# Shaping a nanobody against a bacterial tetratricopeptide repeat protein

A methionine in the tail of this bacterial tetratricopeptide repeat protein lies among the nanobody's framework side chains, while the binding loops (CDRs) meet nearby helices and a loop. All structures and binding outcomes here are computed, not measured.

Target: MIHADLLAALDAALAGDWDRAHAITQKDERDPLACWIHAVLHKIEGDVCNSRYWYARAGHDYDEYPDAREELAAIRARLAPTLPGMPD

Starting nanobody: QVQLVESGGGMVQPGGSLRLSCAASGFTFGNGLMSWVRRAPGKGPEWVSTISSNSRYTDYADSVKGRFTISRDNAKNTLYLQMNSLKPEDTALYYCAKIEVTPYGLEYYWGQGTQVTVSS

This is the structural model for those sequences.
């Protein structure tokens, strides 16, 4: 899955569009970053069993982050460091 | 008012070490994830490292993995980057960033940067 698709899924999730984010991550059930976002989406909805399944495939732990939205932000940070307000 | 001030940059020979600090004020430090991002001469920004609010998760760019260590002291409102085995390719302006999650998206706070120069 290309970075543009991953960023679209993250931005949809952060905007609260769970269905759009979920549909994007389902397109690639083998990309570790897609699996990671997928795991966080199920954590957000409270599907603990499904969330843990996708964490295992992503190589991350369900309990690494205290907050699911912080976790989405951490994934996004490694993909797109250029952001509004960055000094020249 | 949120302020981030980096320090600890300087000139060092290849193989040397530096420790960067980022002092934060005007917000509760432990409520946000923190990152280091660098900008080398003539290049765009490059993400370096991220640490979660509780320090349980740390992540690094492949180019620095094994050489750099991110840490934070929430009681002192300070973020750190220990840089070992420095290479000329690490020469850059290093920015501290706080990423705050809101119900409407992400808010970003940046320092002014601290210069690291690795040269013979």

Numbering runs sequentially along each chain, without an antibody scheme. That methionine, target M86, touches binder V37, P45, Y95 and W110. Every mutation is in the binder, and each design is compared with the reference, the best design so far.

## 1. L33V and T102I

Combining L33V in CDR1 with T102I in CDR3 raises predicted affinity. The shorter valine keeps target E70 and A74 but leaves A73, while I102 retains the backbone hydrogen bond to target R69. Binder T50 now reaches target A74, and binder Y104 meets target A15. This comparison cannot separate the mutations, and both enter the reference.

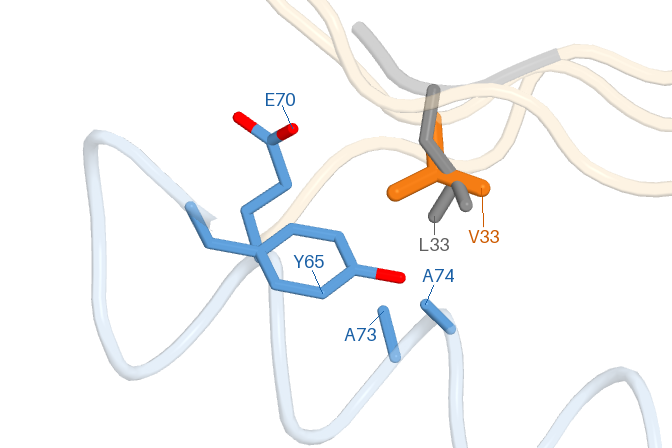
L33V, with the old side chain gray, the new one orange, and target Y65, E70, A73 and A74 blue. These views use one predicted model apiece and draw its polar contacts as dashes; the discussion ignores those that don't recur across predictions.

## 2. P103S

P103S in CDR3 ranks about level with the reference and is not kept. The hydrogen bond to target R69 uses this position's backbone, so serine supplies it too. Binder W47 loses contact with target A77 at no apparent cost.

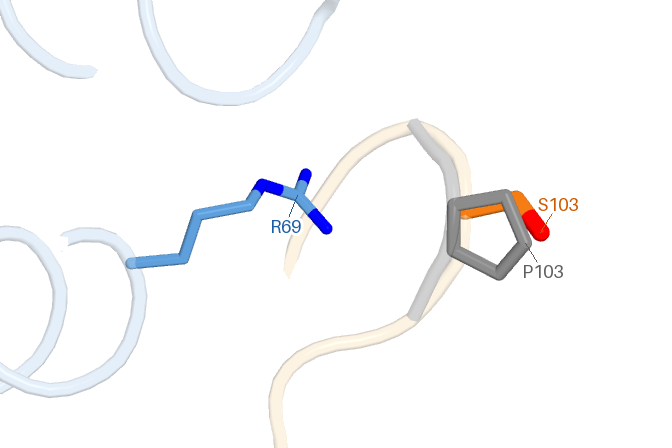
P103S beside target R69.

## 3. P103W

With P103W, predicted affinity is essentially unchanged, so proline stays. The backbone bond to target R69 persists, while binder V37 gains target A80 and binder Y104 loses target A15. Side-chain size seems to matter little here.

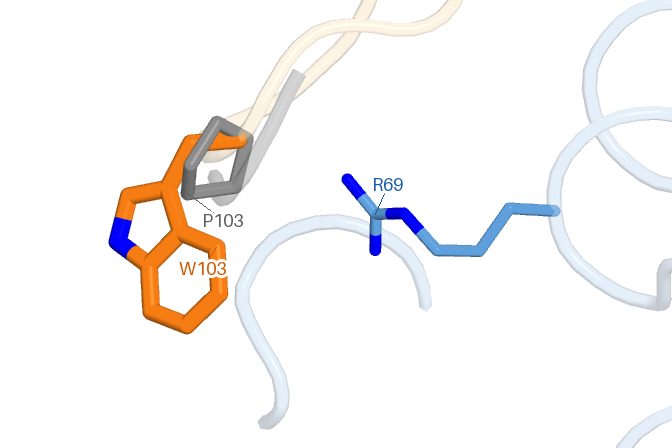
P103W beside target R69.

## 4. G105Q

G105Q in CDR3 comes out about even and is set aside. Glycine's backbone hydrogen bond with target L14 disappears, and glutamine only grazes L14 and R69. New contacts may compensate: binder V37 meets target A80, and binder Y57 hydrogen-bonds to the backbone of target D63.

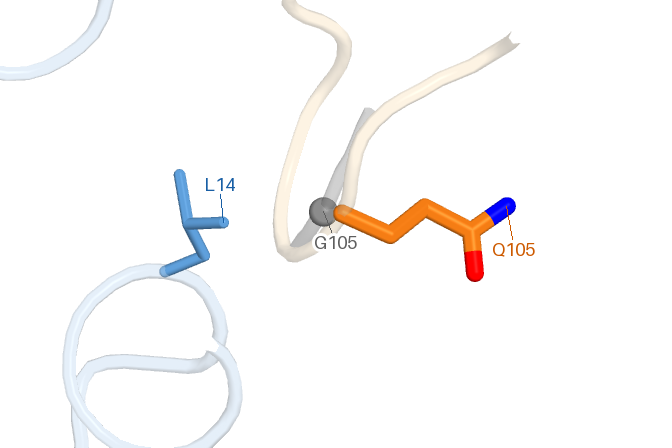
G105Q near target L14.

## 5. S55G

S55G in CDR2 ranks higher and joins the reference. Neither residue holds a lasting contact with the target, but binder V33 now touches target A73, and binder V37 and P45 reach target A80. Glycine allows backbone angles that serine disfavors, which might help the nanobody settle.

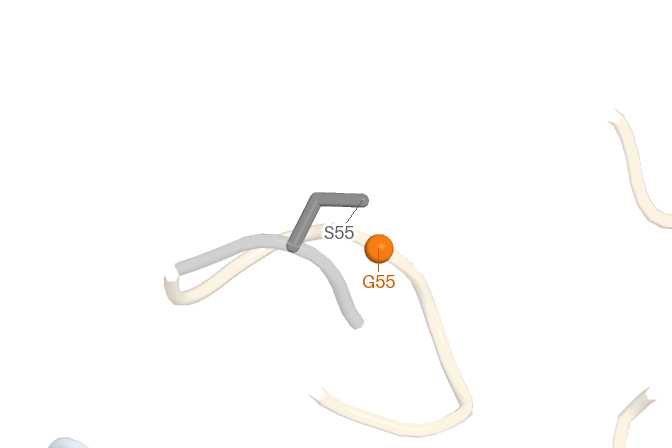
S55G, with no target residue close enough to draw.

## 6. T50L and G105Y

Together, T50L in CDR2 and G105Y in CDR3 come out far behind in the prediction and are dropped. L50 still touches target A74, and Y105, like glycine in this reference, only brushes target L14 and R69. However, binder V33 loses target A73 and A74, and binder V37 loses target A80. Leucine may crowd the helix, though either mutation could be responsible.

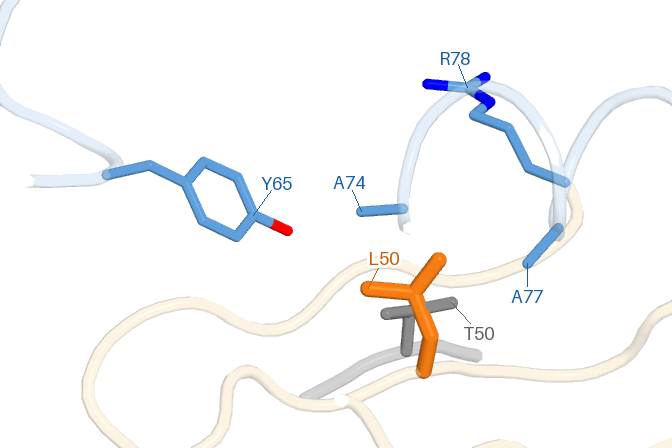
T50L among target Y65, A74, A77 and R78.

## 7. Y104G

Y104G in CDR3 leaves the ranking much the same, and tyrosine stays. The tyrosine rests against target A15, whereas glycine hardly reaches L14 or A15. Since a whole ring can go, that contact probably contributes little.

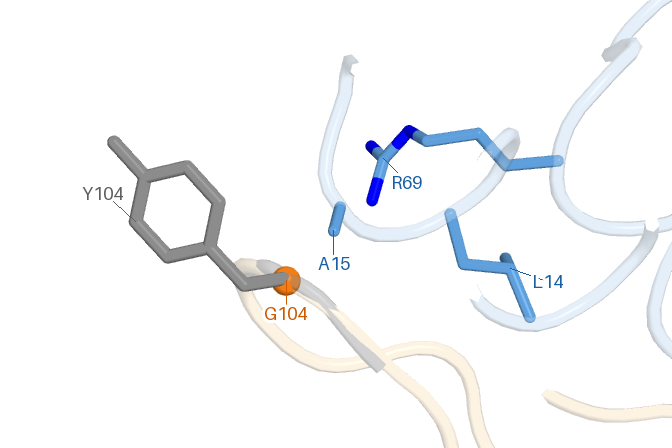
Y104G near target L14, A15 and R69.

## 8. I99P and Y108W

The CDR3 pair I99P and Y108W ranks alongside the reference and is not adopted. Proline keeps target A73 but gives up A77. Tryptophan loses tyrosine's hydrogen bond to target R76, yet still covers R76, L83 and P84 and adds A77. Binder V37 and P45 leave target A80, with V37 gaining target L83. Another aromatic ring appears acceptable at 108, although the mutations could offset each other.

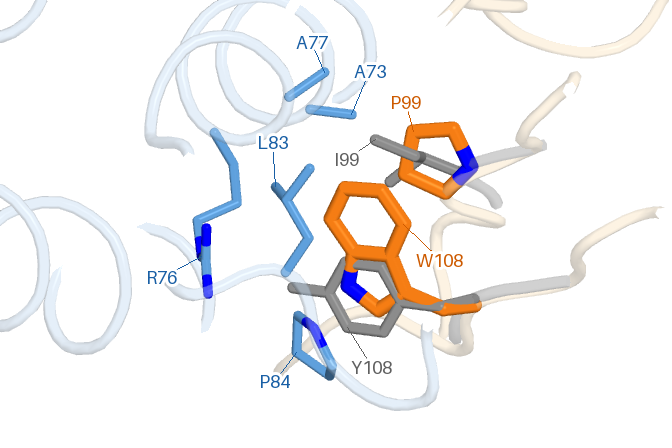
I99P and Y108W with target A73, R76, A77, L83 and P84.

## 9. V33L

V33L, which restores the starting residue, is expected to reduce affinity. Leucine touches target E70, A73 and A74 just as valine does, but binder T50 loses target A74, and binder V37 and P45 lose target A80. Alanines let a partner approach closely, and the longer leucine may hold its neighbors away. Valine stays.

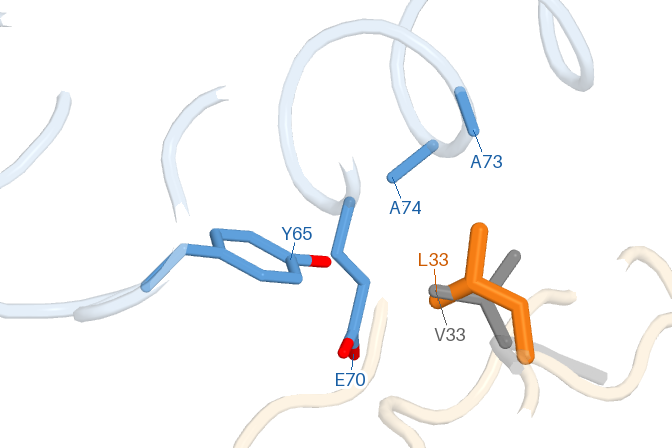
V33L facing target Y65, E70, A73 and A74.

## 10. L106I

L106I in CDR3 ranks lower and is discarded. Leucine spans target L14, A73 and R76, whereas isoleucine reaches only L14. Binder G105 gains a backbone hydrogen bond to target L14, but other contacts with target A73 and A80 vanish. The side chains are isomers, so shape is the likely cause: isoleucine branches nearer the backbone.

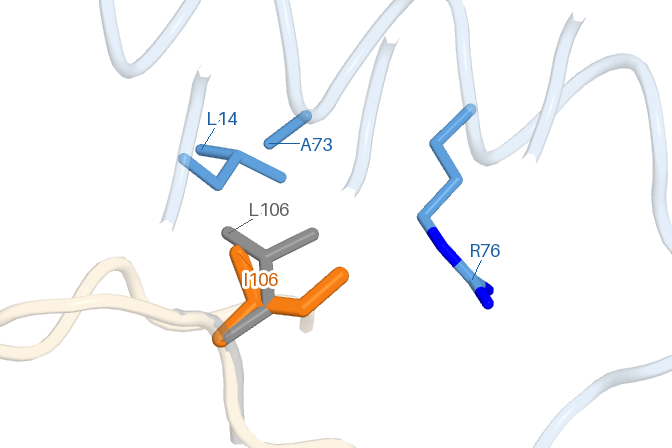
L106I with target L14, A73 and R76.

## 11. Y108E

Predicted affinity is lower with Y108E, so tyrosine remains. Glutamate forms a salt bridge with target R76 and still touches L83 and P84, but the ring's packing against R76 is gone. Contacts elsewhere with target A73, A77 and A80 also lapse. Charge pairing apparently cannot replace a broad aromatic surface.

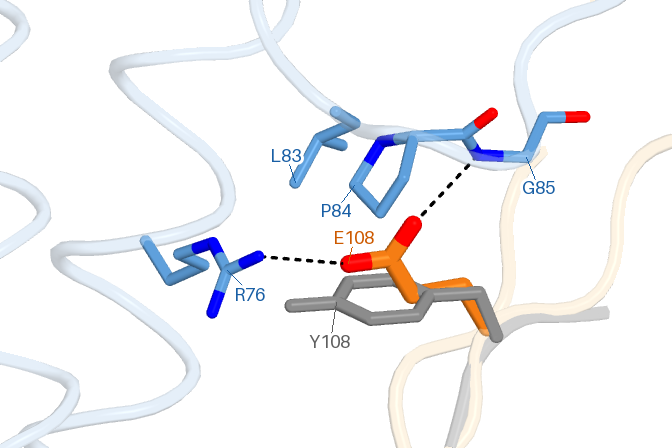
Y108E beside target R76, L83, P84 and G85.

## 12. F29S

F29S in CDR1 is expected to enhance affinity and becomes part of the reference. Neither residue consistently touches the target, and no contacts change, so they leave the result unexplained. An effect on loop shape is possible.

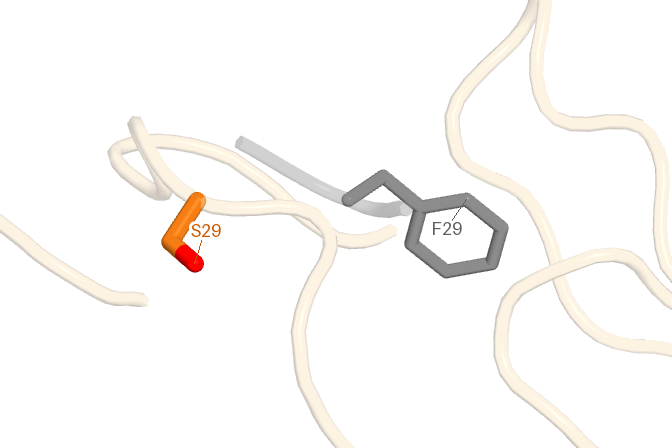
F29S, with the old binder overlaid on the new pose and no target residue near enough to draw.

## 13. S52K and S53L

Making S52K and S53L in CDR2 leaves predicted affinity about the same, and both serines stay. Lysine maintains the contact with target Y65, but leucine forfeits the backbone and side-chain hydrogen bonds to target E70. That glutamate also leaves binder V33, instead bonding to binder G32 and N54 and touching V101. These replacement partners may balance the loss.

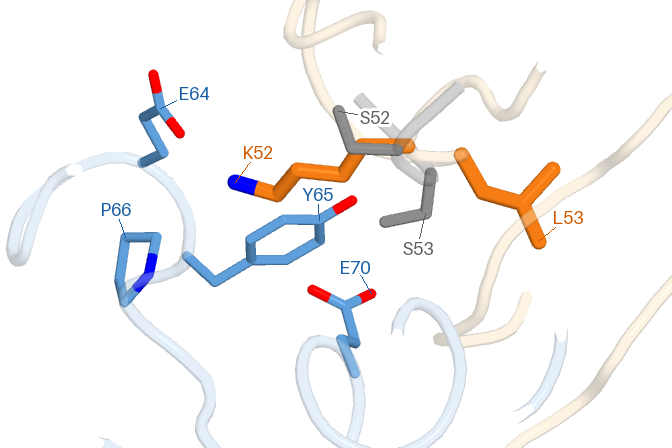
S52K and S53L near target E64, Y65, P66 and E70.

## 14. V101R

V101R in CDR3 comes out behind in the prediction and is not kept. Arginine preserves valine's contact with target R69, touches E70 and forms a salt bridge with D67, while binder V33 loses target A73. Confining a long, positive side chain beside target R69 may cost more than the bridge returns.

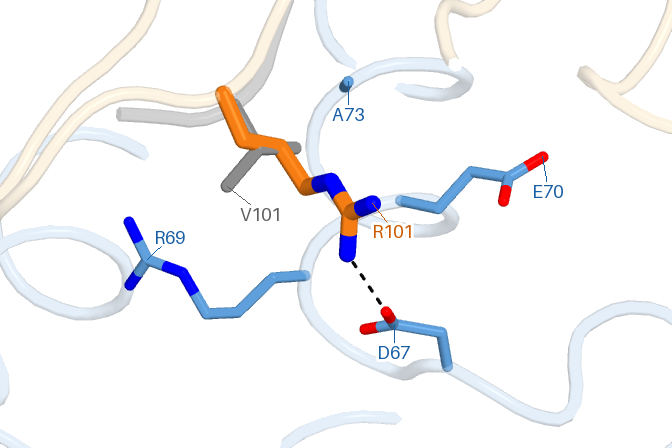
V101R among target D67, R69, E70 and A73.

## 15. Y104K

Y104K makes no appreciable difference to the ranking, so the reference stands. Lysine lies against target A15 as tyrosine does. Taken with the glycine result, this suggests a permissive position.

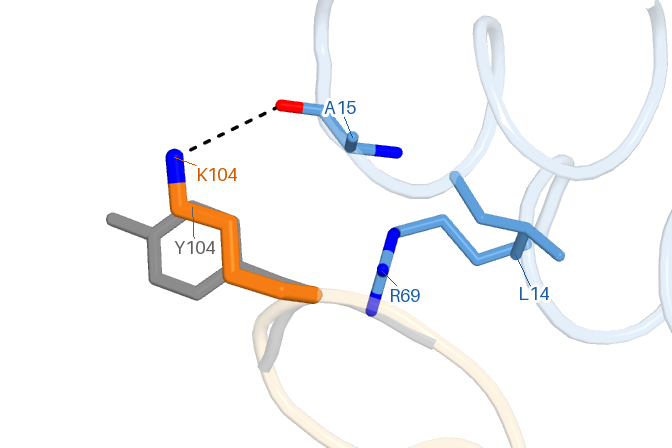
Y104K near target L14, A15 and R69.

## 16. Y108Q

With Y108Q, predicted affinity is far lower, and the mutation is dropped. Glutamine retains target L83 but loses P84, along with both the packing and the hydrogen bond at R76. Binder V33 and P45 also leave target A73 and A80, respectively. Having neither a ring nor glutamate's charge may explain the larger penalty.

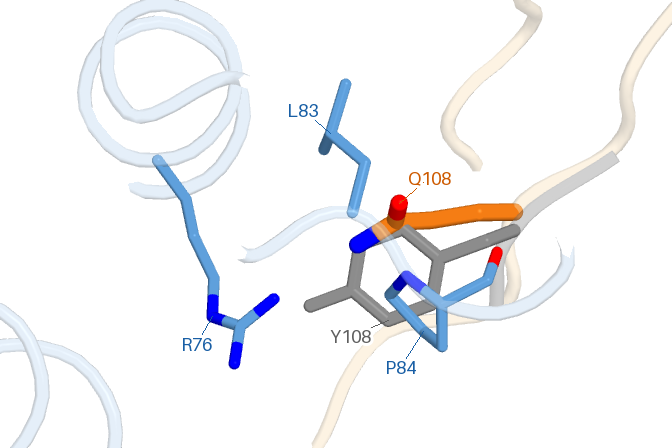
Y108Q beside target R76, L83 and P84.

## 17. Y108D

Y108D ranks lower, leaving tyrosine in place. The short aspartate forms a salt bridge with target R76 but reaches neither L83 nor P84. The framework gains some contacts, including binder W47 with target P81, and loses others. As with glutamate, negative charge seems to make up only partly for the missing ring.

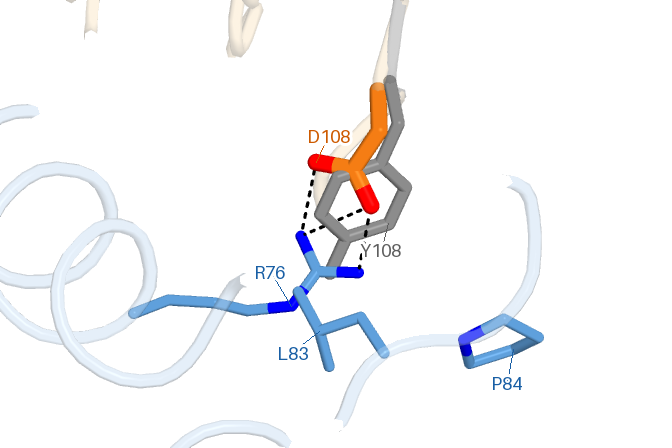
Y108D beside target R76, L83 and P84.

## What the target wants from a binder

Design 12 is the best overall. It carries F29S, L33V, S55G and T102I, and ranks far higher than the start.

Final nanobody: QVQLVESGGGMVQPGGSLRLSCAASGFTSGNGVMSWVRRAPGKGPEWVSTISSNGRYTDYADSVKGRFTISRDNAKNTLYLQMNSLKPEDTALYYCAKIEVIPYGLEYYWGQGTQVTVSS

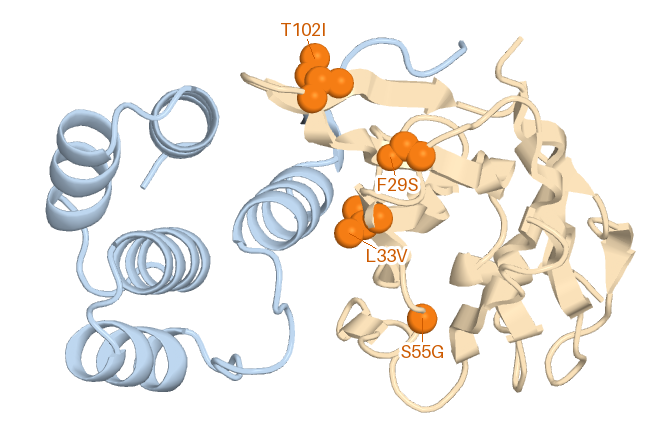
The final complex, with the target pale blue, the binder pale orange and side chains that differ from the start as orange spheres.

The predictions favor a close, nonpolar fit along the target's alanine-rich helix. In the binder, that means valine over leucine at 33, leucine over isoleucine at 106, and an aromatic ring at 108 linking target R76 to L83 and P84. Away from direct contact, they favor serine at 29 and glycine at 55. Positions 103 and 104 tolerate varied side chains, and I102's own contribution is unresolved.

The modelled interface also rests on positions left unvaried. Binder V37, P45, Y95 and W110 surround target M86, binder W47 covers target A77 and R78, and binder D59 pairs with that arginine.

The predictions argue against replacing the ring at 108 with an acid or amide, placing arginine at 101, or combining leucine at 50 with tyrosine at 105. In these designs, preserving the fit ranks higher than adding a salt bridge.